Client: The target is a DUF2241 domain-containing protein from Betaproteobacteria.

Target sequence: MSGECDLERLVRHLAPKLHADHYVYCSFADHRLPDGLQPLCTFREAEGLTAIVERTQAESARVPFVFEARLITLTVHSSLEAIGLLATVASKLAAAGIPCNAIAAYHHDHILVPVAQAQQALAVLQRIATGSVHEPSPNTV

Starting minibinder: QSRPPTEEERAEFLTLRIELRSHRVAMGANPREFFAEMTPEGRAQFRARAARFEELYRKGAGEGTGAERLDRAILAMIREVLS

Predicted starting complex, target first:
């Protein structure tokens, strides 16, 4: 089962990296990015321009924001064809009560998790990646 | 009967909406079954978010945001899971 083995190998080699910065979500109804913001990510929606920015930038620019988060990069080299990796990650985090928002970027998948749960999220992902000695894995052999 | 939500409560509601939408997506078609398989800590987190979301929704924190359909879908999920 090459597909099952590939997904399980990607999961075991997630190599998650927790970034120090705090990020927040903003939305701009006029579709214009205020001066002083250098977003991690933007997305143009019908309702406005979504921007994910460092919290300190949003505070300095005096823009409203929600969802204070930490960024985790999944440093494993997944192809754009690696279907199921983010779904598996999101499901494991959700089972632990950790919401996440995923960005499937060109080189890596990234997730944003609540600040208060960032260390918990990292621990969950590290357990998945190392494969607990107590957990049987059908594809370890 | 209650006062209108504060600006902080509106921001809190929008944060909870994002978090509960993430749970709704992860739970998929079988939210009750997913909830039963969550960790005890995960279930406690979900309950806390759900209770606060409902409280702020009743204060009107979602009014005027254009997402009433999403908010009703979140409330329906909460009702299904926690009833």
């Amino acid at each position: 089962m090459s597909g099952e083995c590939d997904l399980e190998r990607l999961v075991r080699h997630l190599a998650p990296k927790l970034h120090a910065d705090h990020y927040v979500y903003c939305s701009f109804a006029d579709h214009r990015l205020p001066d002083g913001l250098q977003p991690l990510c933007t997305f143009r929606e019908a309702e406005g321009l979504t921007a994910i920015v460092e919290r300190t930038q949003a505070e300095s620019a005096r823009v409203p924001f929600v969802f204070e988060a930490r960024l985790i990069t999944l440093t494993v080299h997944s192809s754009l064809e690696a279907i199921g990796l983010l779904a598996t990650v999101a499901s494991k985090l959700a089972a632990a009560g950790i919401p996440c928002n995923a960005i499937a970027a060109y080189h890596h998948d990234h997730i944003l998790v609540p600040v208060a749960q960032a260390q918990q999220a990292l621990a969950v992902l590290q357990r998945i990646a190392t494969g607990s000695v107590h957990e049987p894995s059908p594809n370890t052999v | 009967q209650s006062r209108p939500p504060t600006e902080e409560e509106r921001a809190e509601f929008l944060t909870l909406r994002i978090e509960l939408r993430s749970h709704r997506v992860a739970m998929g078609a079988n939210p009750r079954e997913f909830f039963a398989e969550m960790t005890p800590e995960g279930r406690a987190q979900f309950r806390a978010r759900a209770a606060r979301f409902e409280e702020l929704y009743r204060k009107g924190a979602g009014e005027g945001t254009g997402a009433e359909r999403l908010d009703r879908a979140i409330l329906a999920m909460i009702r299904e899971v926690l009833s």

Consultant: All structures and outcomes here are computed predictions, with no experimental confirmation.

Client: The first step is E19M/M38I/E41F. Binder Glu19 lies against target Phe67 and Pro99, binder Met38 against target Ala95, and binder Glu41 grazes target Ala96. Should I expect binding to stay intact, or change?

Consultant: Expect it to change, much for the worse. No reliable bound arrangement emerges, and the three changes cannot be judged separately.

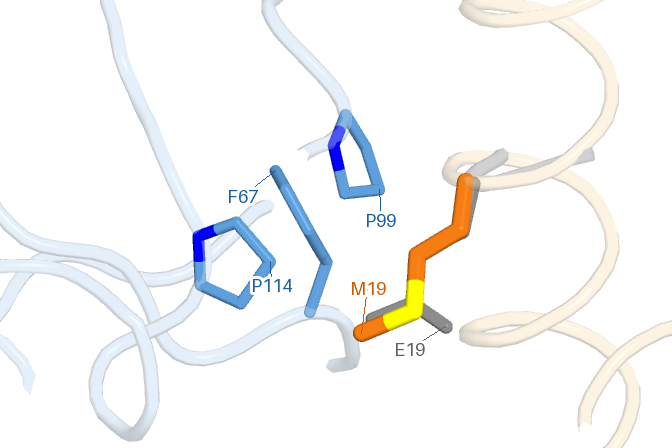
E19M near target Phe67 and Pro99, with the old side chain gray, the new one orange and target residues blue. The close-ups each come from a single predicted structure, whose polar contacts are dashed; the description keeps to bonds found in a majority of the models.

Client: Binder Ile18, in helix 1, rests on target Phe67. Does I18R retain less affinity than the parent sequence?

Consultant: Yes, it is predicted to retain less, and its placement becomes uncertain. A charged group may be a poor substitute for hydrocarbon at this aromatic patch.

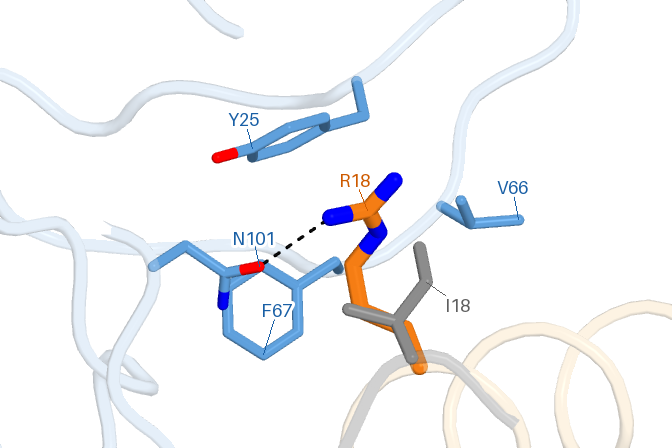
I18R beside target Tyr25 and Phe67.

Client: With I18Y replacing that same contact, does binding match, exceed or fall short of the parent sequence's?

Consultant: It falls short in the prediction, although tyrosine reaches both target Tyr25 and Phe67. Its rigid ring may be too bulky to settle comfortably there.

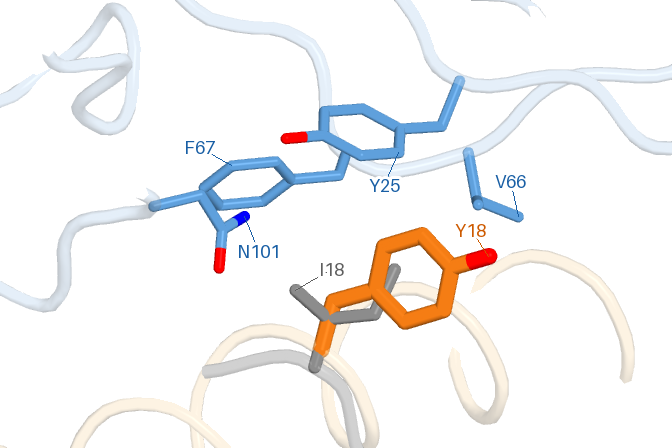
I18Y beside target Tyr25 and Phe67.

Client: Does E19Y, replacing the helix 1 glutamate against target Phe67 and Pro99, improve binding?

Consultant: No, predicted binding is far worse, with no dependable placement. The ring may crowd this spot, or the lost charge may matter.

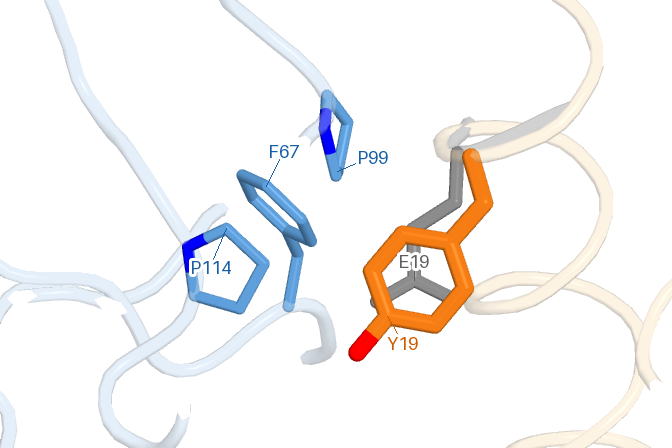
E19Y near target Phe67 and Pro99.

Client: How does I18M, again replacing the isoleucine on target Phe67, change affinity?

Consultant: It probably raises it, by the prediction, so I18M enters the parent sequence. Methionine touches target Tyr25 and Phe67. Tyrosine reaches both too, so the advantage likely lies in how a slim, flexible, nonpolar chain fits.

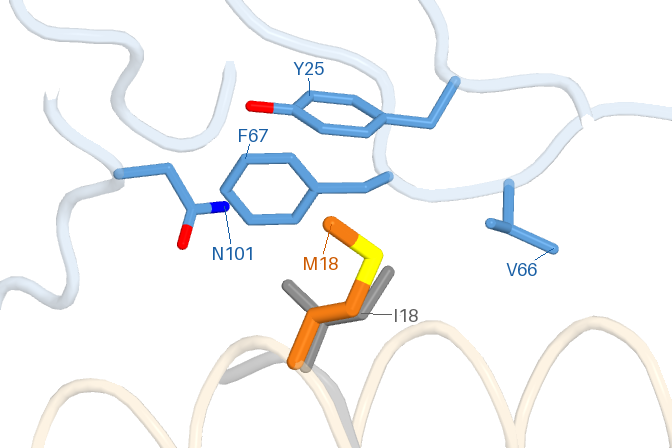
I18M beside target Tyr25 and Phe67.

Client: Next is F34L/Q45S/R49H. Binder Phe34 covers target Ala94 and Ala95. Binder Gln45 and Arg49, in helix 3, hydrogen-bond to target Gln117, and the arginine also bonds to target Gly97's backbone and leans on target Pro99. Should I expect binding to change?

Consultant: Yes, expect it to be far worse. The complex becomes uncertain, perhaps because shorter side chains give up several contacts at once.

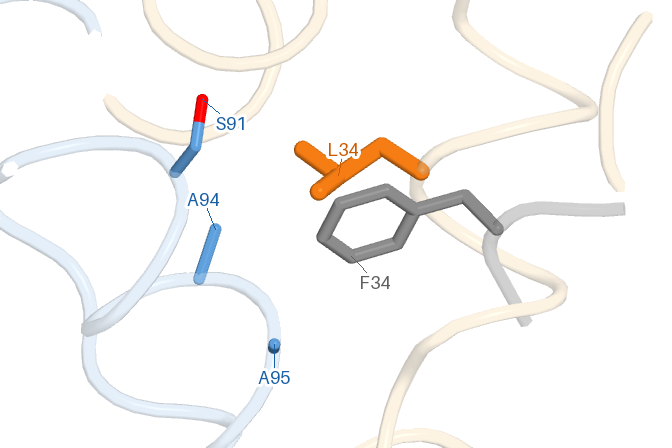
F34L near target Ser91, Ala94 and Ala95.

Client: R49L alone replaces that arginine at target Gly97, Pro99 and Gln117. Does it retain less affinity?

Consultant: Yes, far less is predicted, and the binder finds no convincing position. Leucine's side chain cannot make either hydrogen bond, which plausibly contributes.

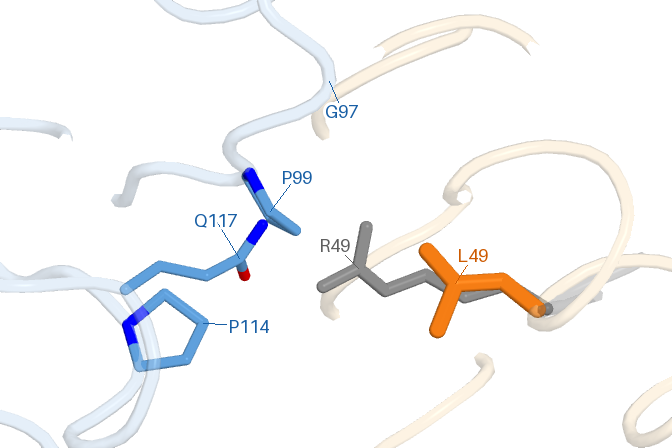
R49L near target Gly97, Pro99 and Gln117.

Client: Consider T15M/M18Q/G42I. Binder Thr15 touches target Phe67 and hydrogen-bonds to its backbone, binder Met18 meets target Tyr25 and Phe67, and binder Gly42 skims target Ala95, Ala96 and Gly97. Does this match, exceed or fall short of the parent sequence?

Consultant: Its computed binding falls far short, without a trustworthy arrangement. A lost hydrogen bond, added polarity at 18 or crowding at 42 could each contribute.

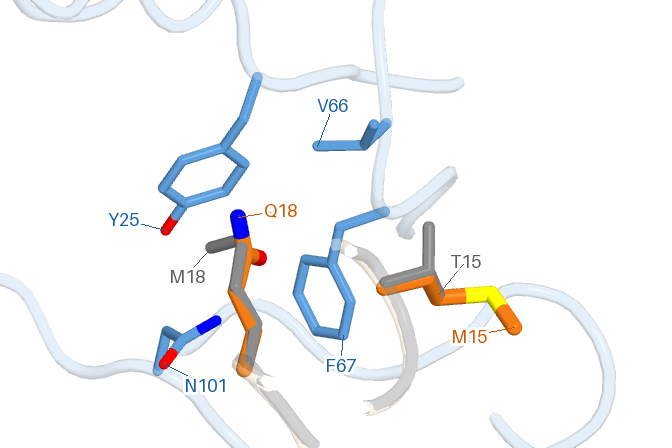
T15M/M18Q overlaid on the parent structure, near target Tyr25 and Phe67.

Client: Does R49E, reversing the charge beside target Gly97, Pro99 and Gln117, improve binding?

Consultant: No, modelled binding is much worse, and the placement is unreliable. Glutamate cannot donate a hydrogen bond to a backbone carbonyl, so the link to target Gly97 is presumably lost.

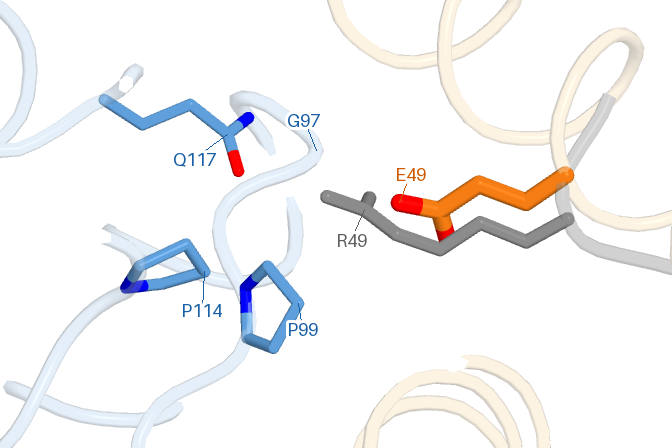
R49E near target Gly97, Pro99 and Gln117.

Client: E19K/S22A/R49F replaces that arginine, the glutamate on target Phe67 and Pro99, and binder Ser22, which touches target Pro99 and hydrogen-bonds to target Cys100's backbone. How does affinity change?

Consultant: It probably drops sharply, and no clear complex is predicted. Removing hydrogen-bonding groups at both 22 and 49 could explain this, though no change is isolated.

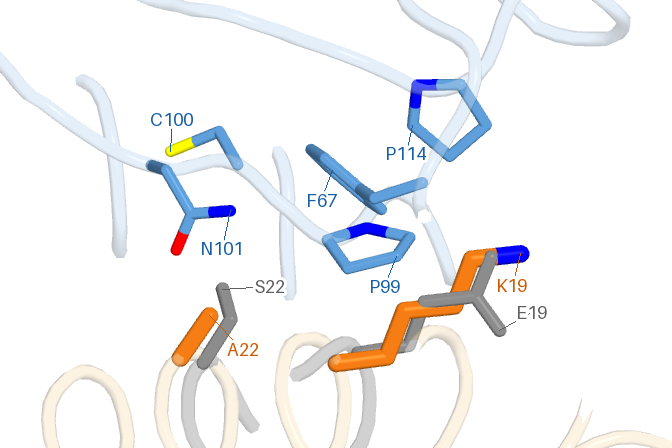
E19K/S22A overlaid on the parent structure, near target Phe67, Pro99 and Cys100.

Client: F34V shrinks the helix 2 residue covering target Ala94 and Ala95. Should I expect binding to stay intact?

Consultant: No, expect a large change for the worse. Valine makes no lasting target contact. Alanines barely protrude from the target helix, so reaching them probably takes a large side chain.

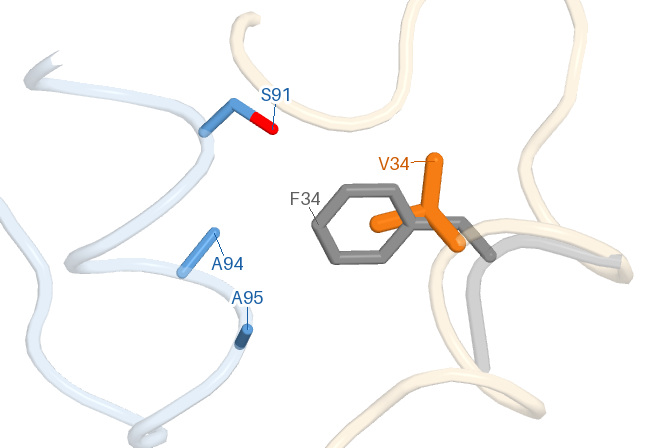
F34V near target Ala94 and Ala95.

Client: In R3S/A11R/V25L, binder Arg3 and Val25 start without stable target contacts, while binder Ala11 grazes target Val66. Does the variant retain less affinity?

Consultant: No, it is predicted to hold more, and all three changes join the parent sequence. Binder Arg11 only brushes target Phe65 and Val66, and the other two still lack stable contacts, so the contacts don't explain the gain.

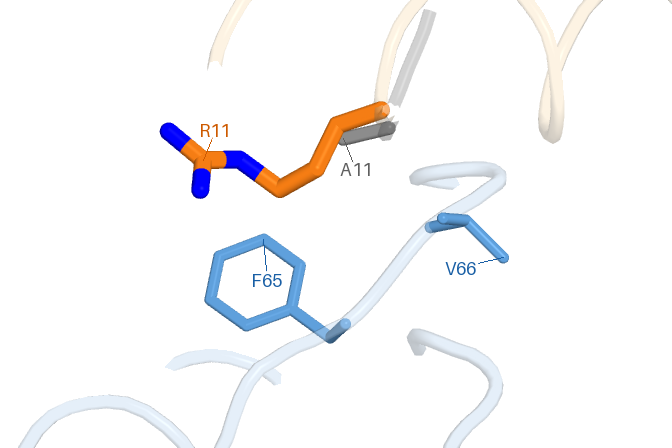
A11R near target Phe65 and Val66.

Client: Binder Glu41, in helix 3, now lightly touches target Gln120. Does E41S retain, exceed or fall short of the parent sequence's binding?

Consultant: It roughly retains it in the prediction, and is not carried forward. Serine just skims target Ala96 and Gln120, suggesting a peripheral position.

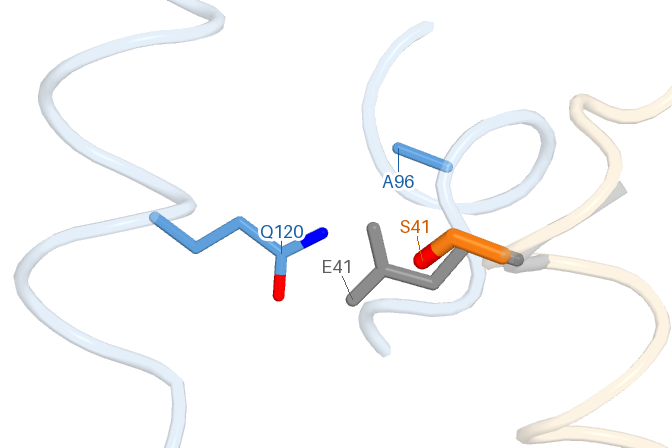
E41S near target Ala96 and Gln120.

Client: Its neighbor, binder Gly42, brushes target Ala95, Ala96 and Gly97. Does G42S make binding better?

Consultant: No, computed binding is far worse, with no well-defined placement. Helix 3 may approach the target so closely that even serine lacks room.

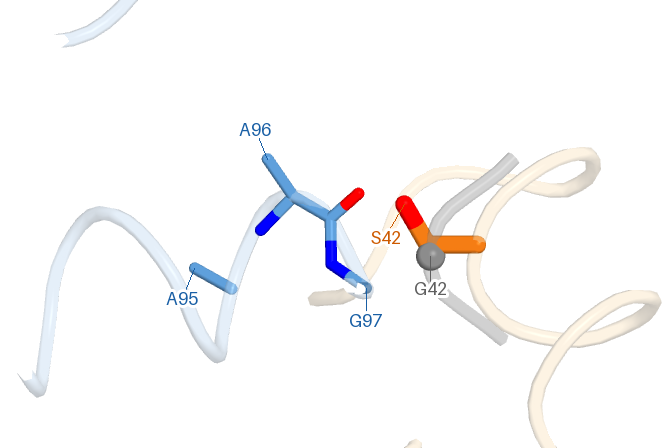
G42S near target Ala95, Ala96 and Gly97.

Client: Binder His23, in helix 1, sits against target Gly97. How does H23F change affinity?

Consultant: It probably raises it, going by the prediction, and H23F joins the parent sequence. Phenylalanine spreads over target Ala94, Gly97, Ile98 and Pro99, a largely nonpolar surface that likely suits it better than polar histidine.

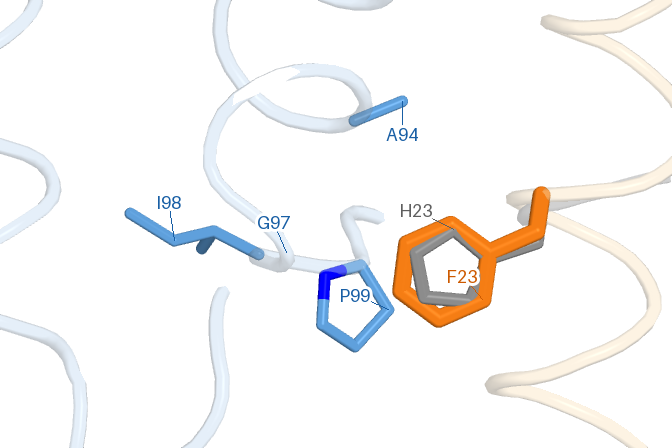
H23F near target Ala94, Gly97, Ile98 and Pro99.

Client: Should I expect F23P, removing the ring from that surface, to leave binding intact?

Consultant: No, expect it to worsen greatly. Proline only grazes target Ala94. Binder Ser22 and Gln45 also lose their packing against target Pro99 and Gly97 respectively, and binder Thr39 loses a hydrogen bond to target Ala95. Proline may distort helix 1, spreading the damage.

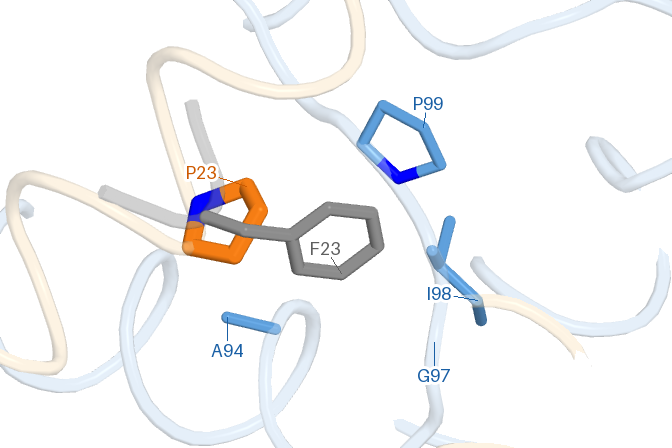
F23P near target Ala94, Gly97, Ile98 and Pro99.

Client: Does R49M, replacing the arginine at target Gly97, Pro99 and Gln117, retain less affinity?

Consultant: Yes, less is predicted. Methionine still rests on target Pro99 but makes neither hydrogen bond, suggesting that packing does only part of arginine's job.

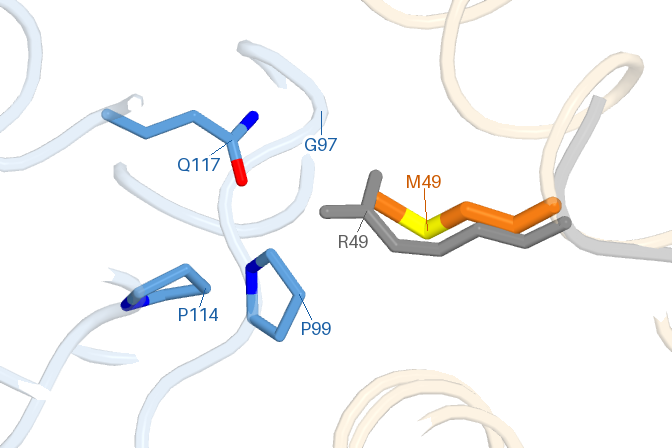
R49M near target Gly97, Pro99 and Gln117.

Client: E19D shortens the glutamate spanning target Phe67 and Pro99. Does it match, exceed or fall short of the parent sequence?

Consultant: Its modelled binding falls short. Aspartate keeps target Pro99 but loses Phe67. Since the charge is unchanged, reach appears to matter.

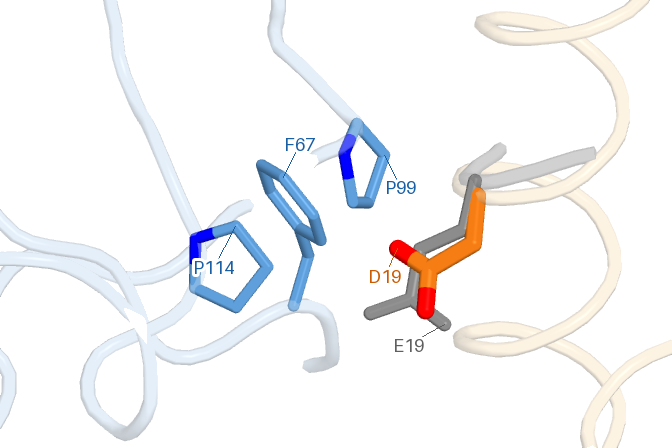
E19D near target Phe67 and Pro99.

Client: Take T15H/T39L/E41H. Binder Thr15 touches and hydrogen-bonds to target Phe67, binder Thr39 bonds twice from a loop to target Ala95's backbone, and binder Glu41 grazes target Gln120. Is binding better?

Consultant: No, it is predicted to be far worse. Both histidines keep the old contacts. Binder Leu39 keeps the bond between backbones and meets target Ala96, but loses the side-chain bond. Binder Gln45 trades packing against target Gly97 for a hydrogen bond to target Gln117. The missing hydroxyl at 39 may matter, but its effect is not isolated.

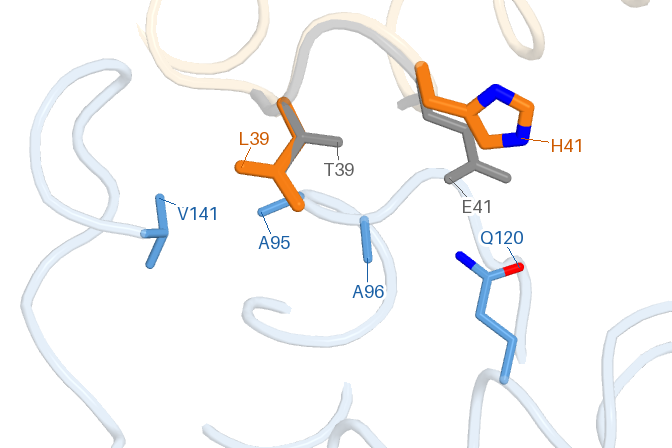
T39L/E41H near target Ala95, Ala96 and Gln120.

Client: Which design comes out best overall?

Consultant: The one carrying R3S/A11R/I18M/H23F/V25L, predicted to bind far better than the start: QSSPPTEEERREFLTLRMELRSFRLAMGANPREFFAEMTPEGRAQFRARAARFEELYRKGAGEGTGAERLDRAILAMIREVLS

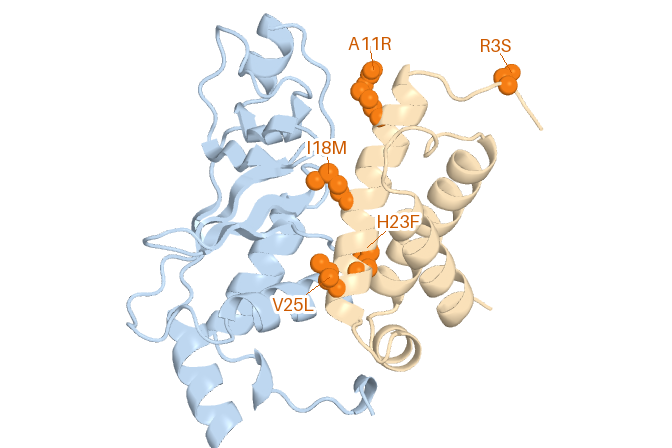
The final complex, with the target pale blue, the binder pale orange and side chains differing from the start as orange spheres.

Client: What does this target want from a binder?

Consultant: The predictions favor well-fitted nonpolar contacts: flexible Met18 on target Tyr25 and Phe67, aromatic Phe23 across target Ala94 and Gly97 to Pro99, and large Phe34 over target Ala94 and Ala95. Binder Leu14 and Met38 add packing, and binder Glu19 has the length to span target Phe67 and Pro99.

They also favor hydrogen bonds to the target's backbone. Binder Thr15, Ser22 and Thr39 offer small hydroxyl side chains to target Phe67, Cys100 and Ala95 respectively, though none is changed alone. The evidence is firmer for binder Arg49, which bonds to target Gly97 and also Gln117, and outperforms every replacement tried.

On the binder, the predictions argue against arginine or tyrosine at 18, aspartate or tyrosine at 19, proline at 23, a small side chain at 34, and enlarging Gly42.